The target is guanine deaminase from Alphaproteobacteria: MQIGRRGLLLATAAALSAHTTPSAAFSQKVVTRSADTLTDEERQHHERYMQMAIDLIDGGPPFGAVIVDHESGEVMCKGRNRGSSNRIYHGEMDAMINCGDEHPQLDWSRLTLYTTGEPCPMCMSAIIWNRIPRVVYATSIRKLTNIGLNQINLDTSTVAGAASFYSGEIISGILKDSTDKMFEDWMASR

The starting nanobody, numbered sequentially along its chain, is: QVQLQESGGGLVQAGGSLRLSCAASGRTSRIQIMGWFRQAPGKEREFVAAILVAFGTTNYADSVKGRFTISRDNAKNTVYLQMNSLKPEDTAVYYCAAEAWGDFGGNETYWGQGTQVTVSS

In silico complex, binder last:
């Protein structure tokens, strides 16, 4: 590629447009919703599974995750923060690794990942590469940062939007009042 | 390969309704998003509506929100566009589009042939 400084870009842009096919691509492939915009039935459905993620928490940092098959309603795998053994084992990472190990023929295109904290850029990237089409979270990265937890300050929808091949739905705030309090209490007890 | 076939276009008076259909055939199992675009004479093709296949989540252009509804029949790989409260500005050729993921390559976008919608005042 011989793209030079400003002047050469105009010449090369004309040549490149002659060799490209038009691409009217879907530009809004990540849809975000918040808990307060859901119907009561939708919200209660997601709350049941989020509560299961919460129930995995046992005295440590309150990060838990479950991965659910939409068709069967079955919880396929579970995860929680295992950072003491490997610092990349966030709850979401643990759940996805367990899913791959426990279900090597799993159809990931039907899955929803429920997690007590908004996925960090690492975890959201893993969700994208696994092509999990729906992510539901409780406590936001912003909230976690405000109470003093280390976070990469890049929200999960921004990461998802940067992946041109990914389509998905992100639902925020399911049981956030419960999980916000859990994170606050955990931070206070340290 | 994915083939898309639109139907349901036509002439309608302002304030009226039309329902467009788009049937997908061929290798449809990898389609992750389907939707509608439109192109008025002398204008660029523009986004109208999309539906994410996995959970049926929808997205709309601002100009059609509240008037148009996209839906999908999962069993038949068919999407519909219900167009209500039609305006002369909605006159265009409407194209169905689908994006399917590839194994190790990029995603592929498929287009229908288009169906004409004409809204008279």
């Amino acid at each position: 590629m011989q793209i030079g400084r400003r002047g050469l870009l105009l010449a090369t842009a004309a040549a490149l447009s002659a060799h490209t096919t038009p691409s009217a691509a879907f530009s809004q492939k990540v849809v975000t919703r918040s808990a307060d915009t859901l119907t009561d039935e939708e919200r209660q459905h997601h709350e049941r599974y989020m509560q299961m993620a919460i129930d995995l928490i046992d005295g440590g940092p309150p990060f838990g995750a479950v991965i659910v098959d939409h068709e069967s309603g079955e919880v396929m795998c579970k995860g929680r923060n295992r950072g003491s053994s490997n610092r990349i084992y966030h709850g979401e990472m643990d759940a996805m690794i367990n899913c791959g190990d426990e279900h090597p023929q799993l159809d990931w295109s039907r899955l929803t990942l429920y997690t007590t904290g908004e996925p960090c850029p690492m975890c959201m990237s893993a969700i994208i590469w696994n092509r999990i089409p729906r992510v539901v979270y409780a406590t936001s990265i912003r909230k976690l940062t405000n109470i003093g937890l280390n976070q990469i300050n890049l929200d999960t929808s921004t990461v998802a939007g940067a992946a041109s091949f990914y389509s998905g739905e992100i639902i925020s705030g399911i049981l956030k009042d419960s999980t916000d309090k859990m994170f606050e209490d955990w931070m206070a007890s340290r | 390969q994915v083939q898309l076939q639109e139907s349901g276009g036509g002439l309608v008076q302002a304030g009226g309704s039309l329902r467009l259909s788009c049937a997908a055939s061929g290798r449809t199992s990898r389609i992750q998003i389907m939707g509608w675009f439109r192109q008025a004479p002398g204008k660029e093709r523009e986004f109208v509506a999309a539906i994410l296949v996995a959970f049926g989540t929808t997205n709309y252009a601002d100009s059609v929100k509240g008037r148009f509804t996209i839906s999908r029949d999962n069993a038949k790989n068919t999407v519909y566009l219900q167009m209500n409260s039609l305006k002369p500005e909605d006159t265009a050729v409407y194209y169905c589009a689908a994006e399917a993921w590839g194994d190790f390559g990029g995603n592929e976008t498929y287009w229908g042939q288009g169906t004409q919608v004409t809204v008279s005042s």

All complexes described here are computer models, so the binding outcomes are predictions, not measurements.

The first variant is T57R+G102D. In the starting binder, CDR2 Thr57 rests against target Val31 and Glu169 and hydrogen-bonds to the latter, while CDR3 Gly102 only grazes target Arg131. Honestly, the prediction looks like a big step backward. The binder adopts a different pose, with Arg57 keeping Val31 but bonding to the target's Gln28 backbone instead of Glu169. Asp102 finds no steady partner. Arginine may be too long for the spot, despite the acid nearby.

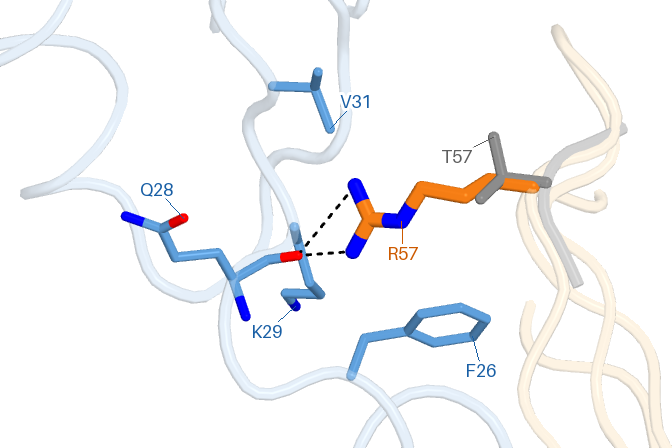
T57R near target Phe26, Gln28, Lys29 and Val31, with the old binder laid onto the new pose (old side chain gray, new orange, target blue). In every panel, a dashed line is a polar contact in that particular model; the text follows the consensus of the predictions, so the two can differ.

G35L+T57R again replaces the threonine bonded to target Glu169, along with CDR1 Gly35, which brushes target Phe26. Think of it as a major downgrade to predicted binding. No reliable pose emerges, so there are no contacts to interpret. Arg57 is a suspect in both variants, and leucine could also crowd a position that has no side chain in the start.

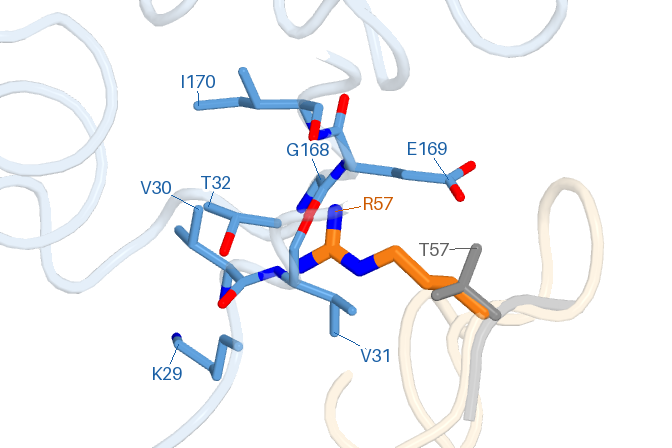
T57R near target Lys29, Val31, Gly168 and Glu169, with the variant laid onto the earlier pose.

Q32N+L52M+T109I touches all three binding loops. CDR1 Gln32 lies against target Ser167, CDR2 Leu52 covers target Val31 and Gly168, and CDR3 Thr109 has no consistent contact. Checked in silico, it looks like a downgrade. Yet Asn32 hydrogen-bonds to Ser167, Met52 adds target Lys29, Ile109 reaches target Ala25, and the binder's Phe47 meets Phe26. These gains do not explain the loss.

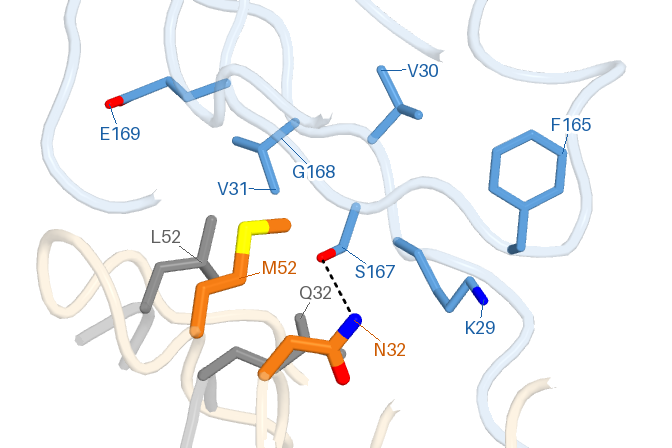
L52M and Q32N near target Lys29, Val31, Ser167 and Gly168.

In A50R+L52F+N107T, the outgoing residues are CDR2 Ala50 on target Phe26, Leu52 on target Val31 and Gly168, and CDR3 Asn107, which lies against target Phe165 and bonds to its backbone. Predicted binding is much weaker than that of the starting design, still the current lead. Arg50 bonds to the target backbone at Ser27 and Gln28, but Phe52 trades Gly168 for Lys29, Thr107 loses the hydrogen bond, and the binder's Thr57 leaves Val31 and Glu169. The bulkier CDR2 residues may push their neighbor off the target.

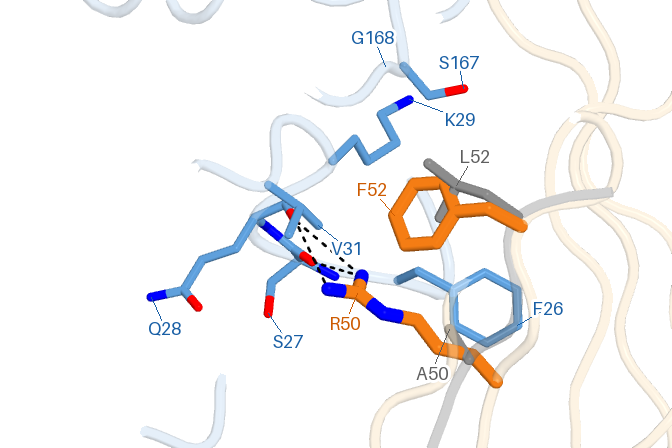
L52F and A50R near target Phe26, Ser27, Gln28, Lys29 and Val31.

T57H+E99Q replaces Thr57, the partner of target Glu169, and CDR3 Glu99, which touches target Phe26 and forms a salt bridge with target Lys29. Frankly, the modeled mutant looks far worse. His57 retains the threonine's contacts, but neutral Gln99 loses Lys29, the pose shifts, and the binder's Leu52 comes off Val31 and Gly168. Both the missing charge pair and the larger ring at 57 are plausible causes.

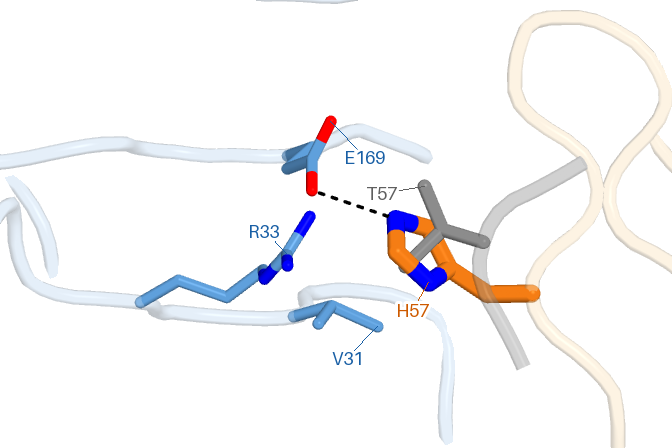
T57H beside target Val31, Arg33 and Glu169.

T57S+G106P+T109V trims Thr57, on target Val31 and Glu169, and changes CDR3 Gly106 and Thr109, neither in steady contact. Think of this as a predicted upgrade; it becomes the current lead. Ser57 keeps Val31 and the hydrogen bond to Glu169. Val109 settles on target Ala24 and Ala25, whose methyl groups suit a nonpolar partner. The binder's Glu99 gains a bond to the Ala25 backbone, and its Phe47 joins target Phe26. Pro106 makes no steady contact but could stiffen the loop. No single change can be credited.

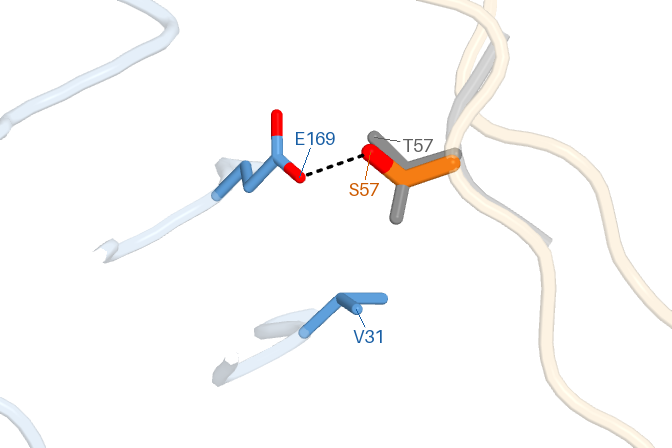
T57S beside target Val31 and Glu169.

A50Y+S57P+A97L enlarges Ala50 and CDR3 Ala97, both on target Phe26, and removes the Ser57 hydroxyl that bonds to target Glu169. In silico, it looks like a wash, and the lead stays. Tyr50 spreads across target Phe26, Gln28, Lys29 and Val31 and bonds to the Gln28 backbone, while Leu97 keeps Phe26. Pro57 touches Glu169 without bonding, and the binder's Glu99 loses its bond to Ala25. Gains and losses may cancel, and there is evidently some room around Phe26.

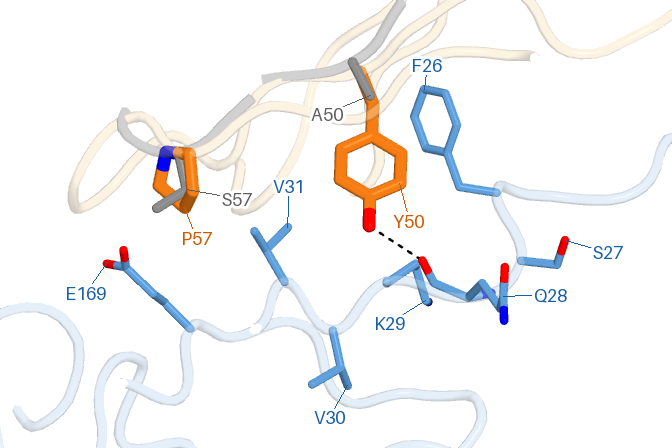
A50Y and S57P near target Phe26, Gln28, Lys29, Val31 and Glu169.

I33K+M34F+D103Q changes CDR1 Ile33, which sits against target Phe26 and Lys29, plus Met34 and CDR3 Asp103, which skim target Phe26 and Arg131 respectively. This variant is predicted to bind far more weakly than the current lead. Lys33 bonds to the target backbone at Phe26 and Gln28 but puts a positive charge close to Lys29, a likely source of repulsion. Phe34 and Gln103 remain marginal, while the binder's Leu52 loses Val31 and its Glu99 loses the Ala25 bond.

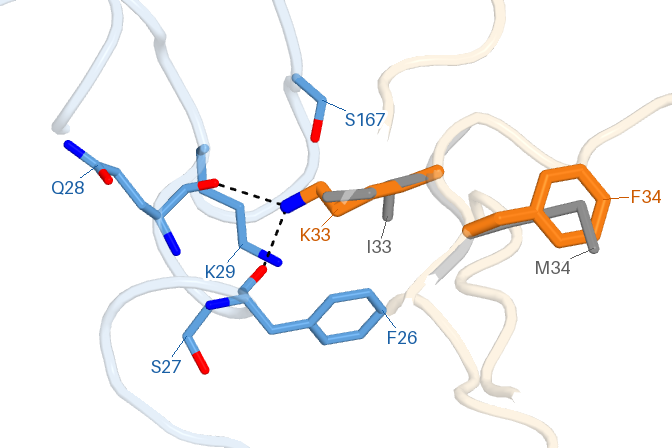
I33K and M34F near target Phe26, Gln28 and Lys29, with the old binder laid onto the new pose.

S57H+W101F+V109P replaces Ser57 at target Val31 and Glu169, CDR3 Trp101 on target Arg131, and Val109 on target Ala24 and Ala25. Honestly, the model shows a long step backward. His57 still bonds to Glu169 and Phe101 keeps Arg131, but the pose shifts and Pro109 lands on target Thr21 and Pro22. As in the earlier His57 variant, the binder's Leu52 loses Val31 and Gly168, which suggests that the ring disturbs CDR2 packing.

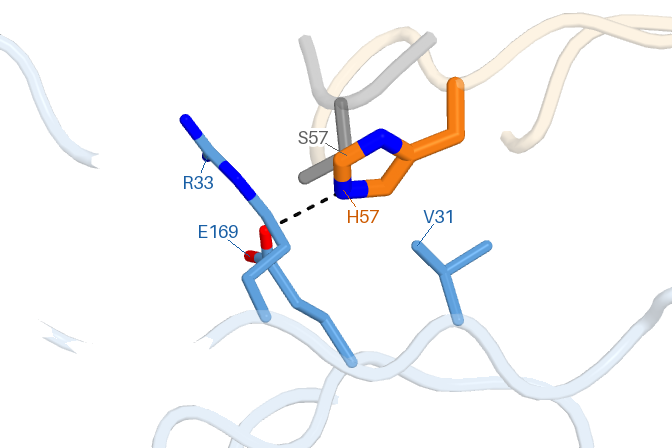
S57H beside target Val31, Arg33 and Glu169.

W101D+G102D changes two CDR3 residues facing target Arg131: Trp101 leans on it, and in the current lead Gly102 bonds to it through its backbone. Count this as an upgrade to predicted binding, and the new lead. Asp101 keeps the contact and adds a salt bridge, while Asp102 preserves the backbone bond. Charge pairing probably serves this arginine better than an aromatic ring does. Asp102 also appears in the first variant, so it is not harmful in every setting.

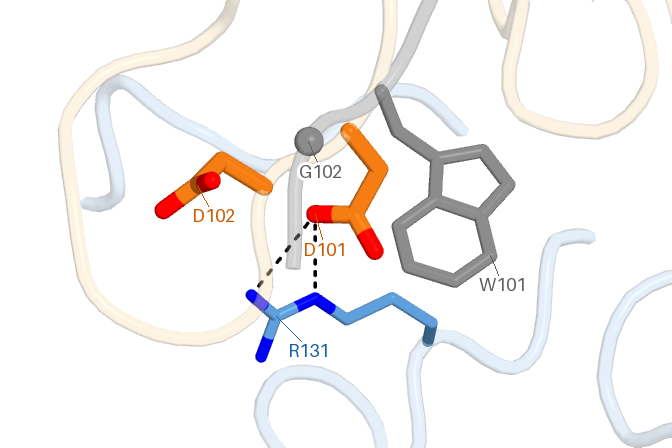
W101D and G102D beside target Arg131.

F55L+P106R replaces CDR2 Phe55, nestled against target His70, Pro133 and Arg134, and Pro106, which has no steady partner. Checked computationally, it looks like a severe downgrade. Leu55 reaches the same residues and Arg106 stays out of contact, but the pose shifts and the binder's Glu99 loses its bonds to the target backbone at Ala25 and Phe26. Leucine may fill the patch less well than a flat ring, or CDR3 may miss the proline's rigidity.

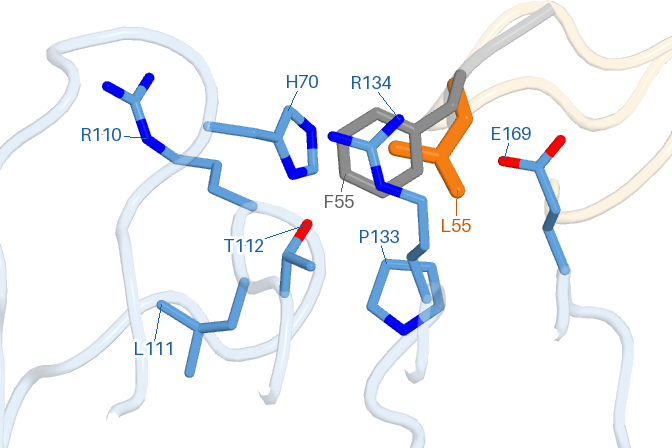
F55L near target His70, Pro133 and Arg134.

G35F+L52Y+A97M enlarges Gly35 and Ala97, near and on target Phe26, and Leu52, on target Val31 and Gly168. Computed binding falls far below that of the current lead. The model finds no convincing pose. Overcrowding is a reasonable guess, especially as both variants that give position 35 a side chain end this way.

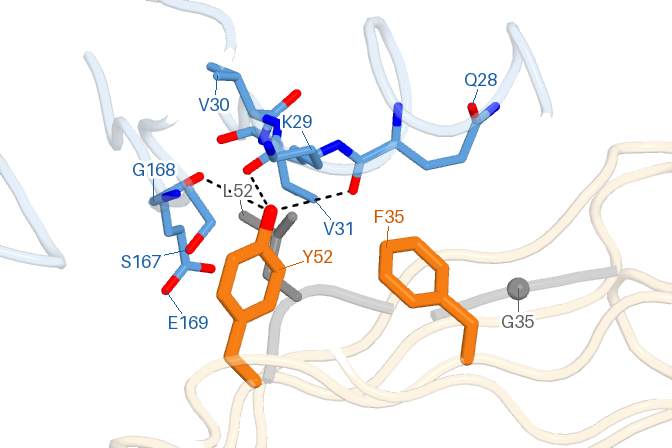
L52Y and G35F near target Lys29, Val31, Ser167 and Gly168.

A97K+D101W replaces Ala97, on target Phe26, and returns Asp101, salt-bridged to target Arg131, to tryptophan. Candidly, the prediction is a step backward. Lys97 keeps Phe26 and bonds to the target's Ala24 backbone, but the pose shifts and the binder's Glu99 loses its bonds to Ala25 and Phe26. Trp101 touches Arg131 without the salt bridge. That supports a role for Asp101, though a charge beside Phe26 could also be costly.

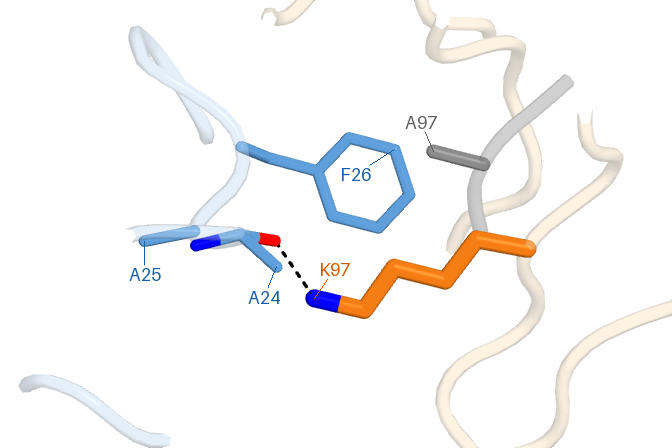
A97K near target Ala24, Ala25 and Phe26.

Q32N+S57I+V109I changes Gln32 on target Ser167, Ser57 at target Val31 and Glu169, and Val109 on target Ala24. Think of it as a steep drop in predicted binding. Ile109 adds target Ala25, but Asn32 makes only glancing contacts and Ile57 cannot hydrogen-bond to Glu169. The Pro57 variant also lacks that bond and holds level, so isoleucine's bulk may matter too. Asn32 and Ile109 also occur together in an earlier weaker variant and remain suspects.

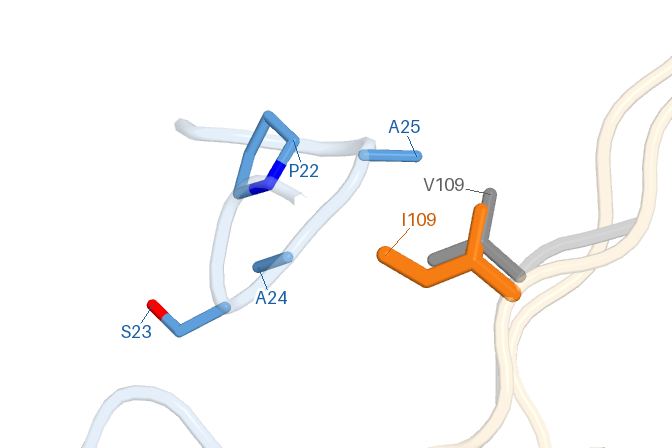
V109I near target Pro22, Ser23, Ala24 and Ala25.

D103E+N107F lengthens Asp103, at the fringe of target Arg131, and replaces Asn107, bonded to the backbone of target Phe165. The in silico check points to a downgrade. Glu103 makes a backbone hydrogen bond to Arg131, while Phe107 abandons Phe165 for target Ala24. Both substitutions tried at 107 lose the Phe165 bond in weaker variants, suggesting that asparagine's amide is valuable here.

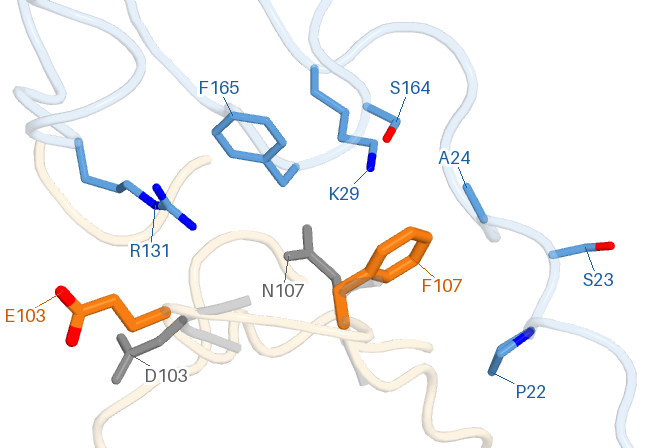
N107F and D103E near target Ala24, Arg131 and Phe165.

R30S+N59I changes CDR1 Arg30, which has no steady contact, and CDR2 Asn59, which just reaches target Gln28. Predicted binding is stronger than that of the current lead, and this variant takes over. The pose shifts, and Ile59 lies against target Gln28 and Val31, plausibly extending the nonpolar cover over the valine. Ser30 stays out of contact, though removing a positive charge could help indirectly.

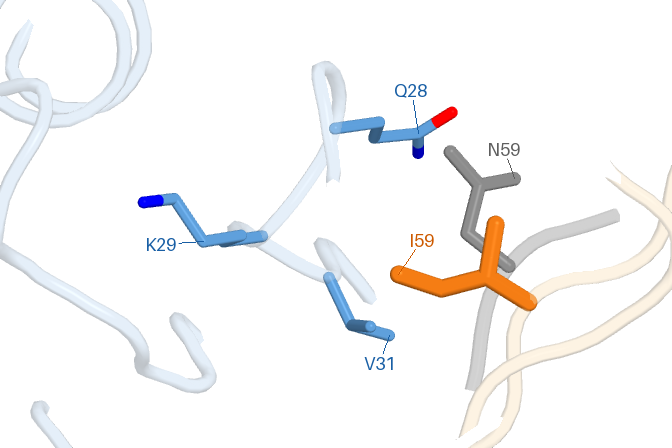
N59I beside target Gln28, Lys29 and Val31.

I33H+E99Y replaces Ile33, on target Phe26 and Lys29, and Glu99, which now bonds to the target backbone at Ala25 and Phe26 as well as pairing with Lys29. Honestly, this mutant models as a major setback. It yields no dependable pose. Tyrosine cannot supply the salt bridge, and two new rings probably crowd the center of the interface.

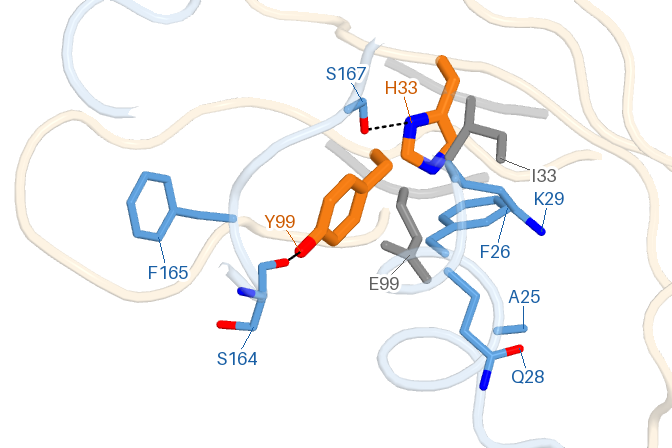
E99Y and I33H near target Ala25, Phe26, Gln28 and Lys29.

Q32I+F55R+D102S replaces Phe55, on target His70, Pro133 and Arg134, along with Gln32 and Asp102. In this lead, both graze target Arg131, and Gln32 also skims target Phe165 and Ser167. Consider it a large predicted downgrade. The pose shifts, Ile32 meets Ser167, and Ser102 has no steady contact. Arg55 bonds to His70 but loses Pro133 and sits near the like charge of Arg134. Repulsion may add to the cost of losing the aromatic ring.

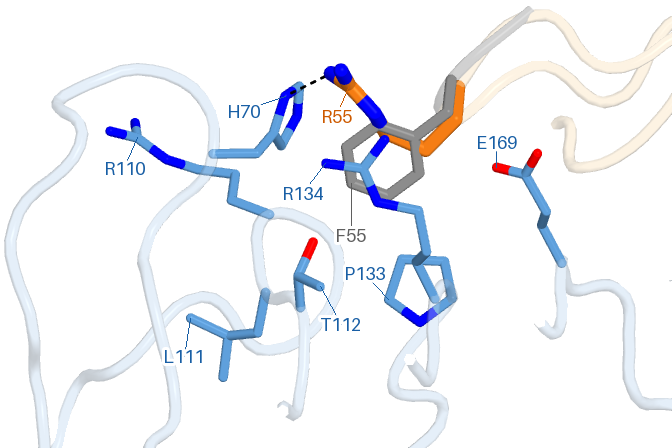
F55R near target His70, Pro133 and Arg134.

The best design overall carries R30S+T57S+N59I+W101D+G102D+G106P+T109V and is predicted to bind far better than the start, with a confidently modeled interface: QVQLQESGGGLVQAGGSLRLSCAASGRTSSIQIMGWFRQAPGKEREFVAAILVAFGSTIYADSVKGRFTISRDNAKNTVYLQMNSLKPEDTAVYYCAAEADDDFGPNEVYWGQGTQVTVSS

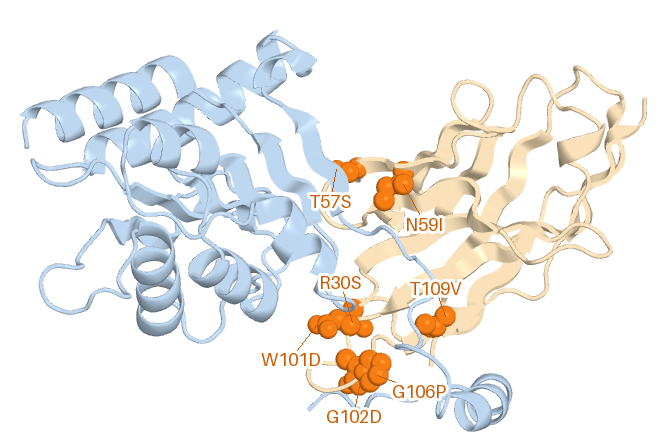
The final complex, with the target pale blue, the binder pale orange and side chains that differ from the start as orange spheres.

The predictions favor a nonpolar cradle for target Phe26, formed by the binder's Ile33, Phe37, Phe47, Ala50 and Ala97, with glycine kept at 35. Binder Val109 and Trp111 cover target Ala24 and Ala25. The target's Val31 suits aliphatic side chains at binder positions 52 and 59, and its His70, Pro133 and Arg134 patch suits phenylalanine at 55. Around these, the models favor acids at binder positions 99 and 101 for target Lys29 and Arg131, a small hydroxyl at 57 for target Glu169, and asparagine at 107 for the target's Phe165 backbone.

They disfavor positive charge at binder positions 33 and 55, bulk at 35 and 57, aromatic rings at 52, and loss of the acid at 99. Because every variant combines changes, these preferences are inferences. New contacts often accompany weaker predicted binding, so the models favor additions that leave the existing CDR2 packing and Glu99 bonds intact.